Nanobody mutants against a Hallella LytTR domain

The target is a LytTR family DNA-binding domain-containing protein from Hallella sp., possibly just one domain of it: MVLLSMKKLEERLKPHNFLRIHKSYIINMRHFLEMNRTRVTLDSQVVLPFGDSYREKLNSYITSKLLGR

The starting binder is a nanobody (VHH), numbered sequentially along the chain: QVQLQESGGGLVQAGGSLRLSCTYSGQTSSILKFGWFRQAPGKERETVATIYGVNDRTQYADAVKGRFTISRDNAKDTVYLEMNSLKPEDTAVYYCASAELYSSLGEYDNWGQGTQVTVSS

Predicted complex (target, then binder):
């Protein structure tokens, strides 16, 4: 087993539709349902916080998917 | 400012099928999700089906699973509810609704006027 930093894990997963939303969380965006100002909701009723420094990246990703549809 | 308009309701025999349509217009680029709701006389409005805009995930009320399908056609600006194996207890006014990206969780901002579905025995 190889231990990876969150930064390296984020880079490895980015091509596979994963997005880092917190210093401690990288989520599979295929399971994203909705968000408010501070939290995201995933499939299976999982609710996670997202960090303020990740807000712009998360917002841009979501908006691009909504417009591209 | 999103406008929603339902169509496709009517009278159908039990076991029959209907397809409801909901056309949407206005400032639609930030719509996060659509939902179908229904309200029978004397009852509270209830959720029937939801479709999420980012990944087309769907959710259904237990009473309609396996019989109803929600879908979306962006080319026609329309959300559908395919209703099969209809039962008299499905009789209700059906409403289409939408929510914006930053709406409160579980809330819908825009509502159609409703379309009547009547299932006779």

Every structure and binding outcome here comes from computation, and none has been measured.

1. S30G removes a small polar side chain from CDR1, where binder S30 only grazes target L66. The mutant is predicted to bind about as well as the starting design, which remains the baseline. Glycine keeps the same marginal contact, and the neighbouring binder S29 settles against target L67. The serine side chain probably contributes little.

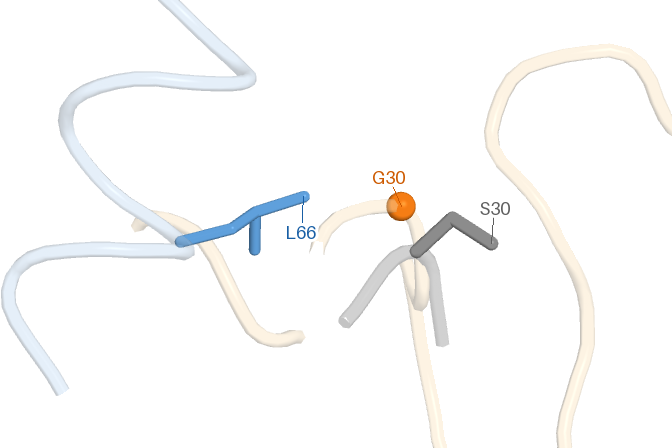
S30G beside target L66, with the old side chain in gray, the new one in orange and target residues in blue. Each close-up shows one of several predicted models, with close polar atoms joined by dashes; the text follows the consensus of the predictions, so the two can differ.

2. N55L/L101I changes two loops. In CDR2, N55 hydrogen-bonds to the backbone of target R30 and F32, and in CDR3, L101 rests on target M35 and I62. The prediction is a large impairment, so the baseline stays. No reliable complex emerges to inspect. Leucine's side chain cannot make asparagine's hydrogen bonds, and isoleucine branches closer to the backbone than leucine, so either mutation could be responsible.

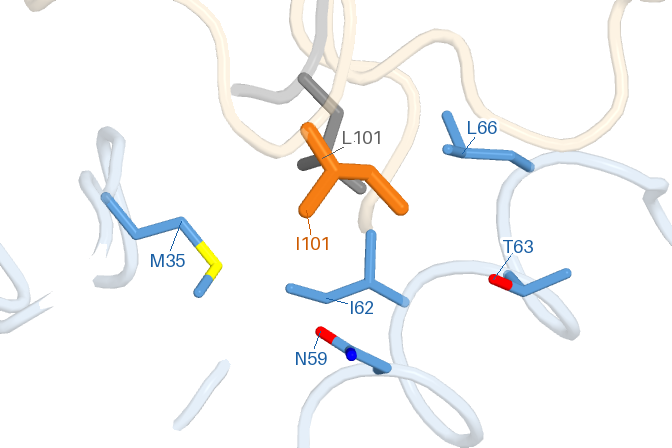
L101I with target M35, N59, I62, T63 and L66.

3. S29L/L105Q adds a hydrophobic side chain in CDR1 and removes one in CDR3. S29 brushes target L66 and L67, while L105 lies across target E34, M35 and N36. The predicted binding outlook is neutral, and neither mutation is kept. Binder L29 now packs against target L67, and Q105 trades the leucine's packing for a hydrogen bond to target T41. Gains and losses may simply cancel.

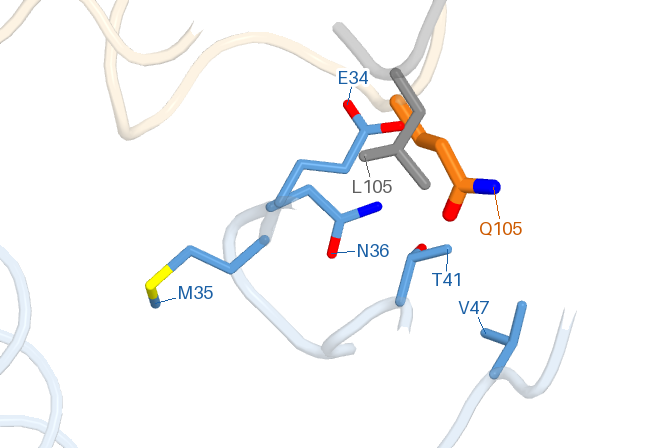
L105Q with target E34, M35, N36, T41 and V47.

4. Y52G/L105I strips the CDR2 tyrosine that leans on target L33 and reshapes the leucine covering target E34, M35 and N36. This mutant is expected to hold the target more loosely than the baseline and is dropped. Its placement is too uncertain to assign contacts. Losing an entire aromatic ring and loosening the backbone is the more drastic change, but the isoleucine may contribute too.

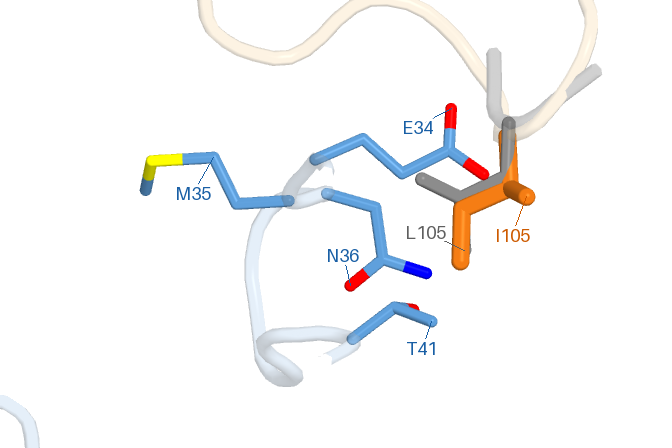
L105I with target E34, M35, N36 and T41.

5. Y52A/L105E alters the same pair, the tyrosine on target L33 and the leucine over target E34 to N36. It appears to impair binding in the prediction, and the baseline stands. Again there is no trustworthy binding geometry. A methyl group would fill little of the ring's space, and glutamate at 105 would bring a negative charge near target E34. Both are plausible costs.

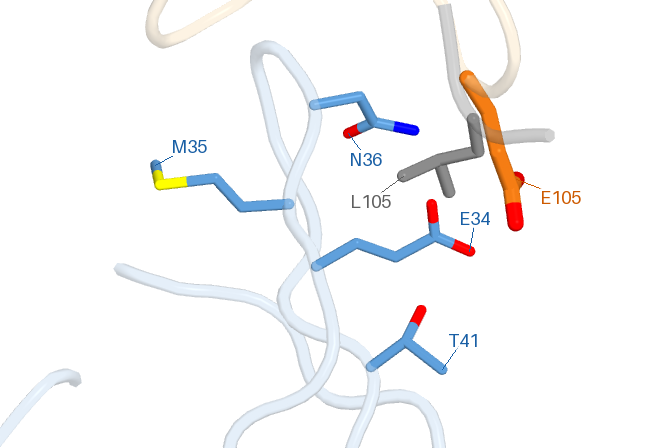
L105E with target E34, M35, N36 and T41.

6. K33H/L101F replaces the CDR1 lysine that forms a salt bridge with target E34 and enlarges the leucine on target M35 and I62. The pair is predicted to reduce affinity sharply and is discarded. The model cannot place this binder with confidence. Histidine is shorter than lysine and mostly uncharged, so the salt bridge would probably go, and phenylalanine may crowd the leucine's site.

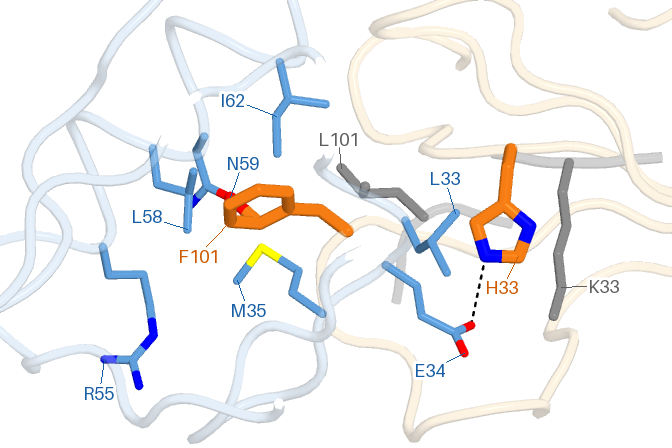
L101F and K33H with target residues including E34, M35 and I62.

7. D56Y/L105Y puts tyrosine in place of the CDR2 aspartate paired with target R69 and the leucine on target E34 to N36. The mutant is predicted to bind about equally well, leaving the baseline unchanged. Y56 finds no stable partner, Y105 only skims target E34, and binder V54 loses its contact with target K65. These losses do not explain the even result, though they suggest the salt bridge to target R69 is dispensable.

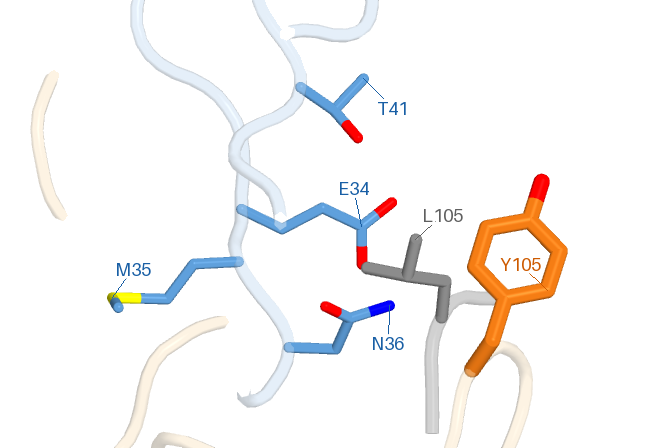
L105Y with target E34, M35, N36 and T41.

8. E100K/L105F makes two changes in CDR3, reversing the charge of E100, which has no persistent target contact, and replacing the leucine on target E34 to N36. The prediction is an improvement, and this mutant becomes the baseline. F105 keeps the leucine's contacts and extends to target R39, V40 and T41, while binder K33 adds packing to its salt bridge with target E34. A broad, flat ring plausibly covers this strand and loop surface better. K100 still makes no steady contact, but an indirect electrostatic effect cannot be excluded.

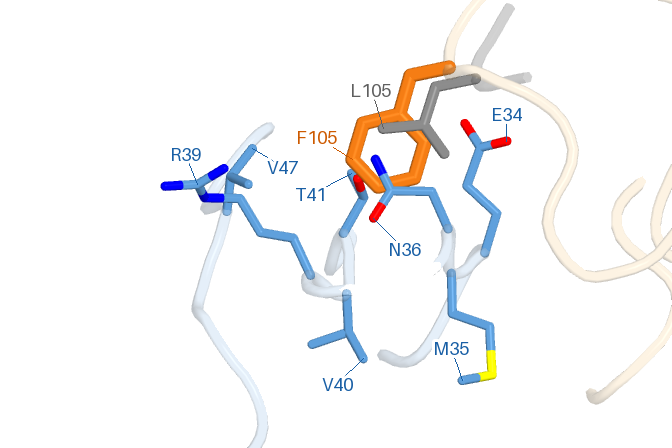
L105F with target E34, M35, N36, R39, V40, T41 and V47.

9. L32W/R57F introduces two aromatics. Binder L32, in CDR1, sits against target E34. Binder R57, in CDR2, hydrogen-bonds to target H31 and the backbone of target R30, packs along target L33 and D43, and forms a salt bridge with the latter. The predicted outlook is negative, so neither mutation is carried forward. No dependable structure results. Phenylalanine can supply none of arginine's polar interactions, and tryptophan may be too bulky at 32.

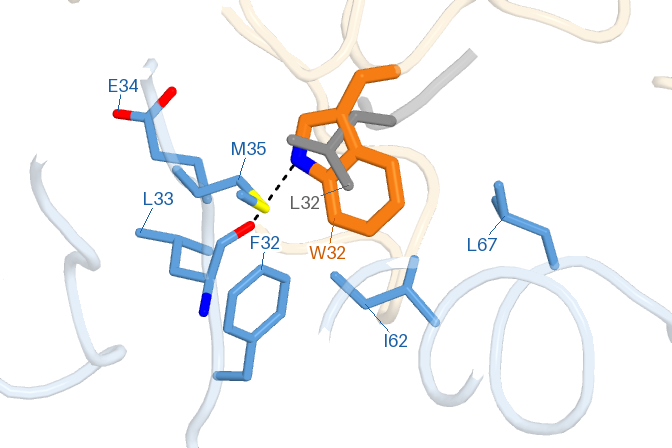
L32W with target F32, L33, E34, M35, I62 and L67.

10. G53L adds a side chain in CDR2, where the baseline's glycine makes only glancing contact with target L66 and R69. The mutant is expected to hold the target far more tightly and becomes the new baseline. L53 packs against target L67, and framework Y24 joins it. Three interactions with target R69 disappear: the salt bridge from binder D56, a backbone hydrogen bond from binder N74, and the potentially repulsive approach of binder R72. This mutation comes alone, so the gain is its own. Burying a leucine from the target's C-terminal tail is probably worth more than those polar contacts, and separating the two arginines may help.

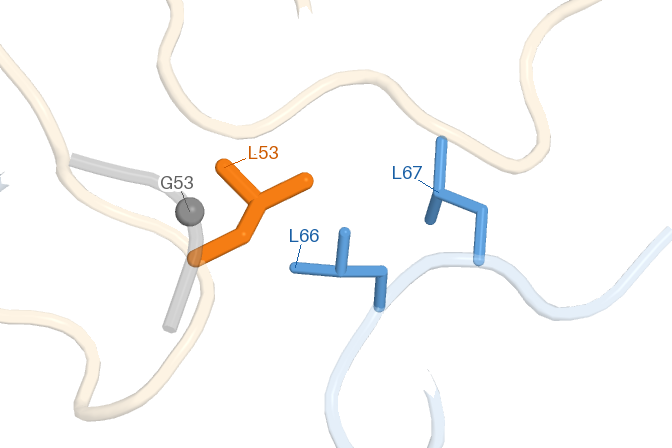
G53L with target L66 and L67.

11. S29D/F105Q acidifies a serine that brushes target L66, L67 and G68, and replaces the ring spanning target E34 to N36 and R39 to T41. It appears to impair predicted binding and is set aside. D29 stays as peripheral as the serine, but Q105 holds no steady contact, and the backbone hydrogen bond between binder Y102 and target M35 is lost. Glutamine was tolerated alongside S29L when it replaced leucine, so the likely cost here is giving up the ring's wider coverage, although the aspartate may share the blame.

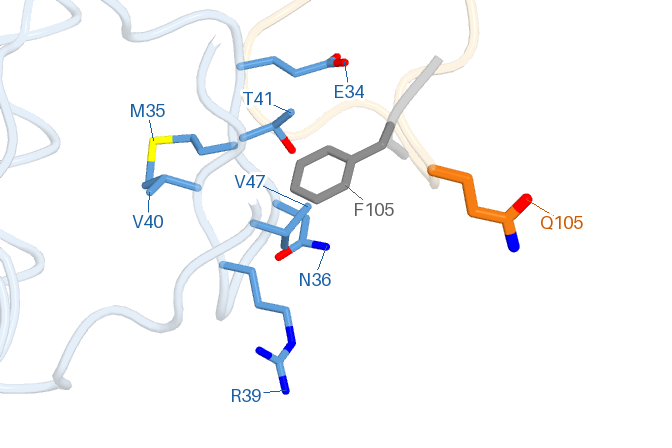
F105Q with target E34, M35, N36, R39, V40, T41 and V47.

12. L53G/F105Y removes the leucine on target L67 and adds a hydroxyl to the ring over target E34 to N36 and R39 to T41. Affinity is predicted to fall steeply, and the baseline is retained. G53 only grazes target K65 and L66, and binder Y24 lets go of target L67. Y105 keeps just target E34 and T41. Hydrogen bonds from binder N55 and Y102 to the backbone of target M29 and M35, respectively, also go. Undoing G53L could account for much of the drop, so the hydroxyl's own cost is uncertain.

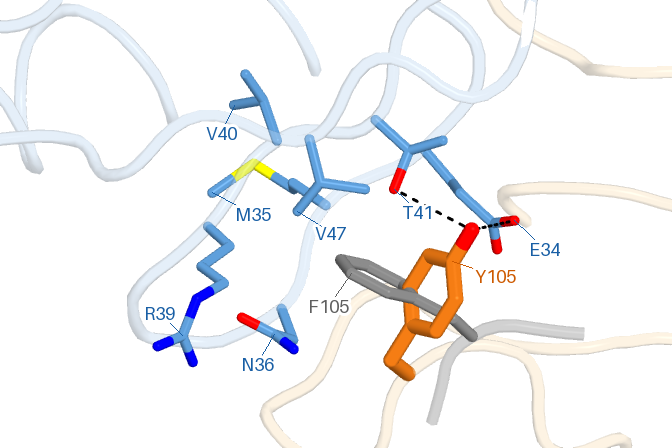
F105Y with target E34, M35, N36, R39, V40, T41 and V47.

13. L32H/V54I changes the leucine against target E34 and the CDR2 valine nestled among target F32, I62 and K65. The mutant is predicted to bind less well and is not kept. Both new side chains preserve the old contacts and also reach target L66, so the contacts alone do not explain the decline. Partly burying a polar histidine may be costly, or isoleucine may overfill the valine's site.

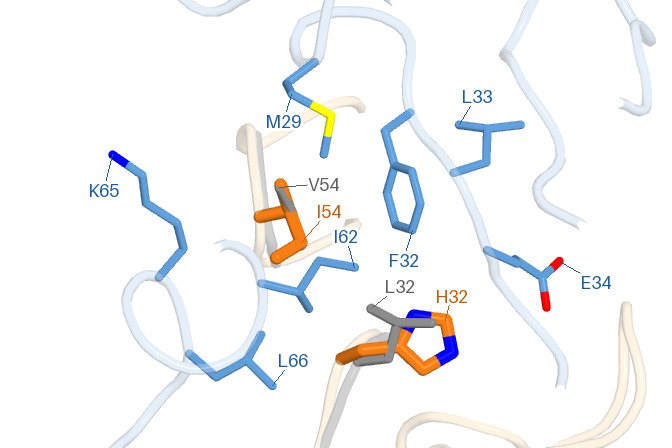
V54I and L32H with target residues including F32, E34, I62, K65 and L66.

14. Y52R/G106Q replaces the tyrosine, which now rests on target L33 and E34, and a CDR3 glycine whose backbone hydrogen-bonds to target E34. The prediction is an impairment, so the baseline holds. R52 packs on target L33, hydrogen-bonds to its backbone and forms a salt bridge with target E34. However, binder R57 loses its hydrogen bonds to target R30 and H31 and its packing on target L33, while Q106 loses the glycine's hydrogen bond. The new arginine may be displacing the existing one, and position 106 may have little room for a side chain.

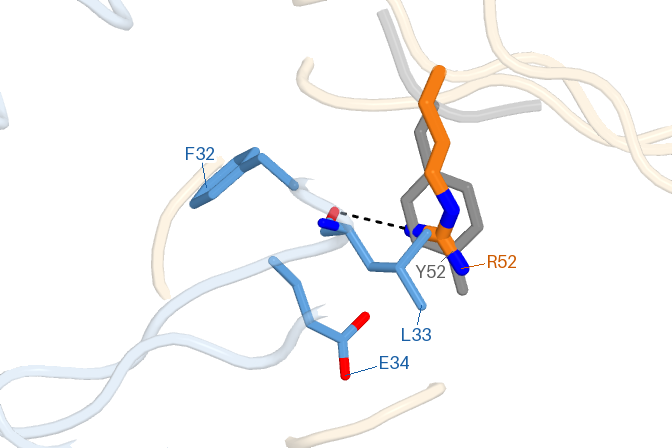
Y52R with target F32, L33 and E34.

15. S29A/L32R trims the serine near target L66 to G68 and puts a positive charge in place of the leucine on target E34. The predicted outlook is negative, and both mutations are left behind. A29 remains marginal. R32 keeps the packing and adds a salt bridge to target E34, but binder Y102 loses its backbone hydrogen bond to target M35. Binder K33 already pairs with that glutamate, so a second cation may gain little while disturbing CDR3.

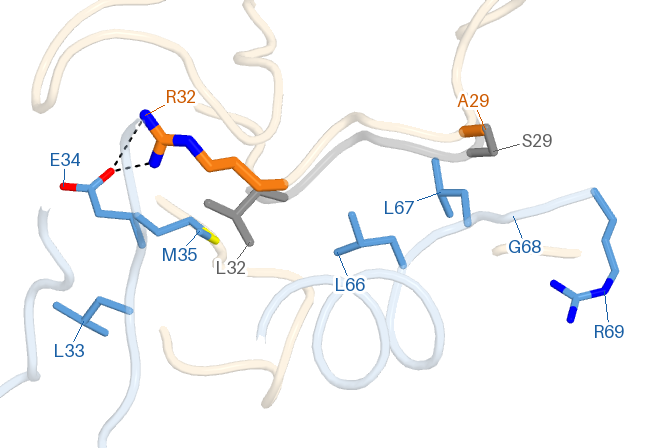
L32R and S29A with target residues including E34, M35, L66, L67 and G68.

16. L32I/A99G swaps the leucine on target E34 for its isomer and removes a methyl from CDR3 residue A99, which has no lasting target contact. This mutant is expected to hold the target more tightly and takes over as the baseline. I32 keeps target E34 and adds target L66, while G99 remains out of contact. Histidine at 32 also reached that leucine, so isoleucine's nonpolar character may be what counts. The glycine could equally help by letting CDR3 adjust, and the two effects are not separated.

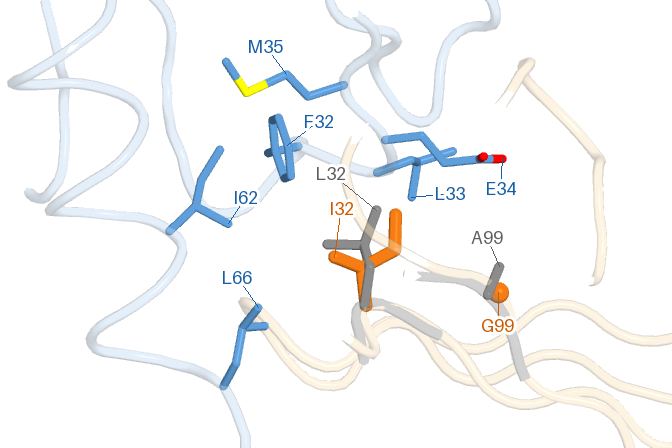
L32I and A99G with target F32, L33, E34, M35, I62 and L66.

17. S30Y/G106L enlarges the serine that grazes target L66 and the glycine that hydrogen-bonds to target E34. It appears to impair binding in the model, and the baseline stays. Y30 gains packing on target T63, but L106 loses the hydrogen bond. Binder N55 and R57 also lose their packing on target R30 and D43, respectively. Glutamine and leucine at 106 both accompany loss of the same bond, which suggests that glycine permits the close backbone approach, though neither was tried alone.

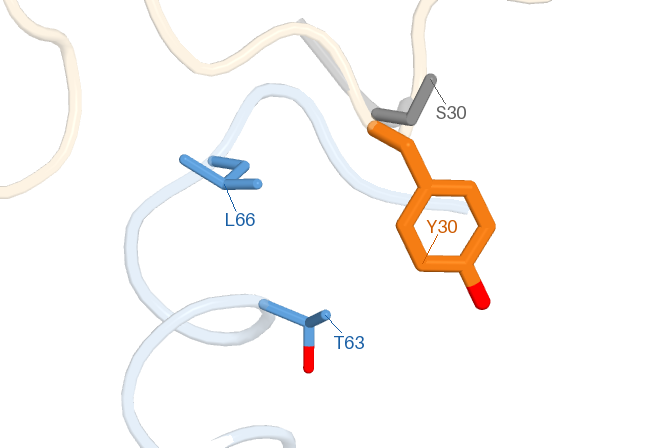
S30Y with target T63 and L66.

18. Y52I puts a branched aliphatic side chain in place of the ring on target L33 and E34. It is predicted to reduce affinity and is not adopted. I52 still packs on target L33 but no longer on target E34, and this single mutation shows that hydrophobicity is not enough here. Together with the glycine, alanine and arginine mutants, it suggests that the site favors tyrosine's size and flat shape.

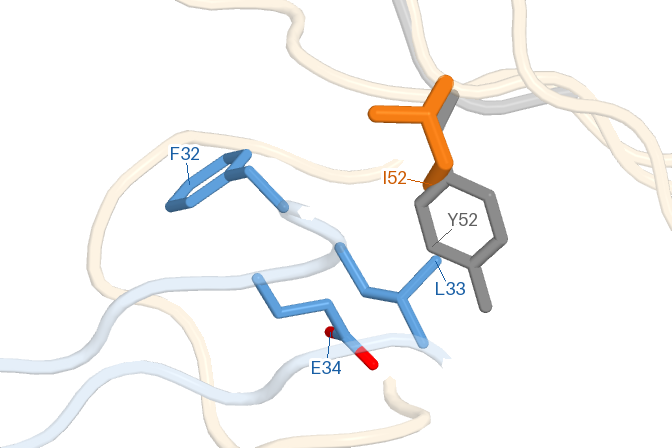
Y52I with target F32, L33 and E34.

19. I32L/Y102I restores leucine where isoleucine touches target E34 and L66, and replaces a CDR3 tyrosine. Y102 lies along target M35, N36 and R37, with a backbone hydrogen bond to target M35 and another hydrogen bond to target N59. The mutant is predicted to bind less well, and the baseline is kept. Binder L32 no longer reaches target L66, while I102 loses both hydrogen bonds and only skims the stretch the ring covered. The tyrosine looks like the larger loss, but the reversion probably contributes.

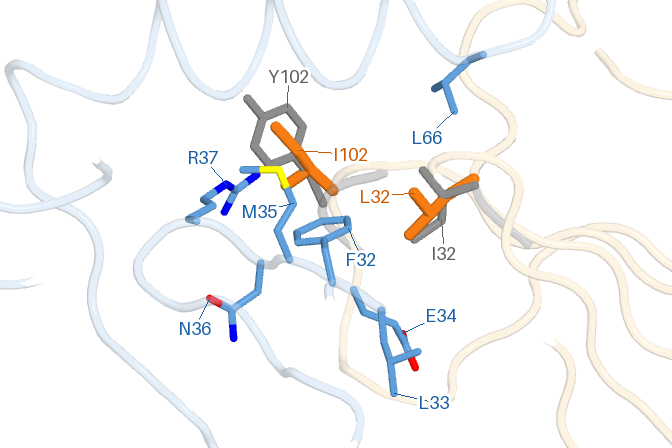
I32L and Y102I with target residues including E34, M35, N36, R37 and L66.

The best design is mutant 16, which carries L32I/G53L/A99G/E100K/L105F. It is predicted to bind far better than the start, and its interface is modelled with confidence.

Its sequence is: QVQLQESGGGLVQAGGSLRLSCTYSGQTSSIIKFGWFRQAPGKERETVATIYLVNDRTQYADAVKGRFTISRDNAKDTVYLEMNSLKPEDTAVYYCASGKLYSSFGEYDNWGQGTQVTVSS

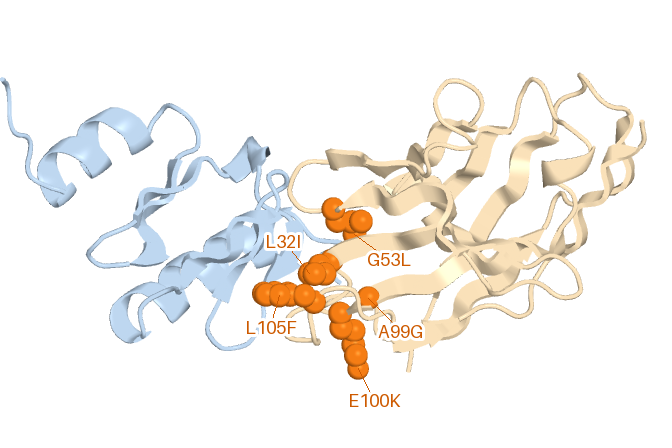
The final complex, with the target in pale blue, the binder in pale orange and side chains that differ from the start as orange spheres.

For this target, the predictions favor nonpolar cover for the C-terminal leucines. Leucine at binder position 53 gives the clearest gain, enclosing target L67 with binder Y24, I31 and F34. Nearby, binder I32 reaches target L66, binder V54 fits among target F32, I62 and K65, and binder L101 sits on target M35 and I62. Contacts with target R69 appear expendable.

Along target L33 to T41, the predictions favor aromatic rings at three binder positions: tyrosine at 52, tyrosine at 102 and phenylalanine at 105. They also favor keeping the binder's polar anchors, with N55 on the backbone of target M29, R30 and F32, R57 on target R30, H31 and D43, and both K33 and the G106 backbone on target E34. Binder G99 and K100 arrive in improved mutants, but their own value is unknown, and binder positions 29 and 30 look peripheral.

The changes to avoid are replacing binder Y52, returning 53 to glycine, giving up the binder's polar anchors or CDR3 rings, adding a side chain at 106, and putting bulky or polar residues at binder position 32. Most of these warnings rest on paired mutations, so individual blame is tentative. Extra salt bridges to target E34 bring no predicted gain in either mutant that makes one, and in both an existing hydrogen bond is lost.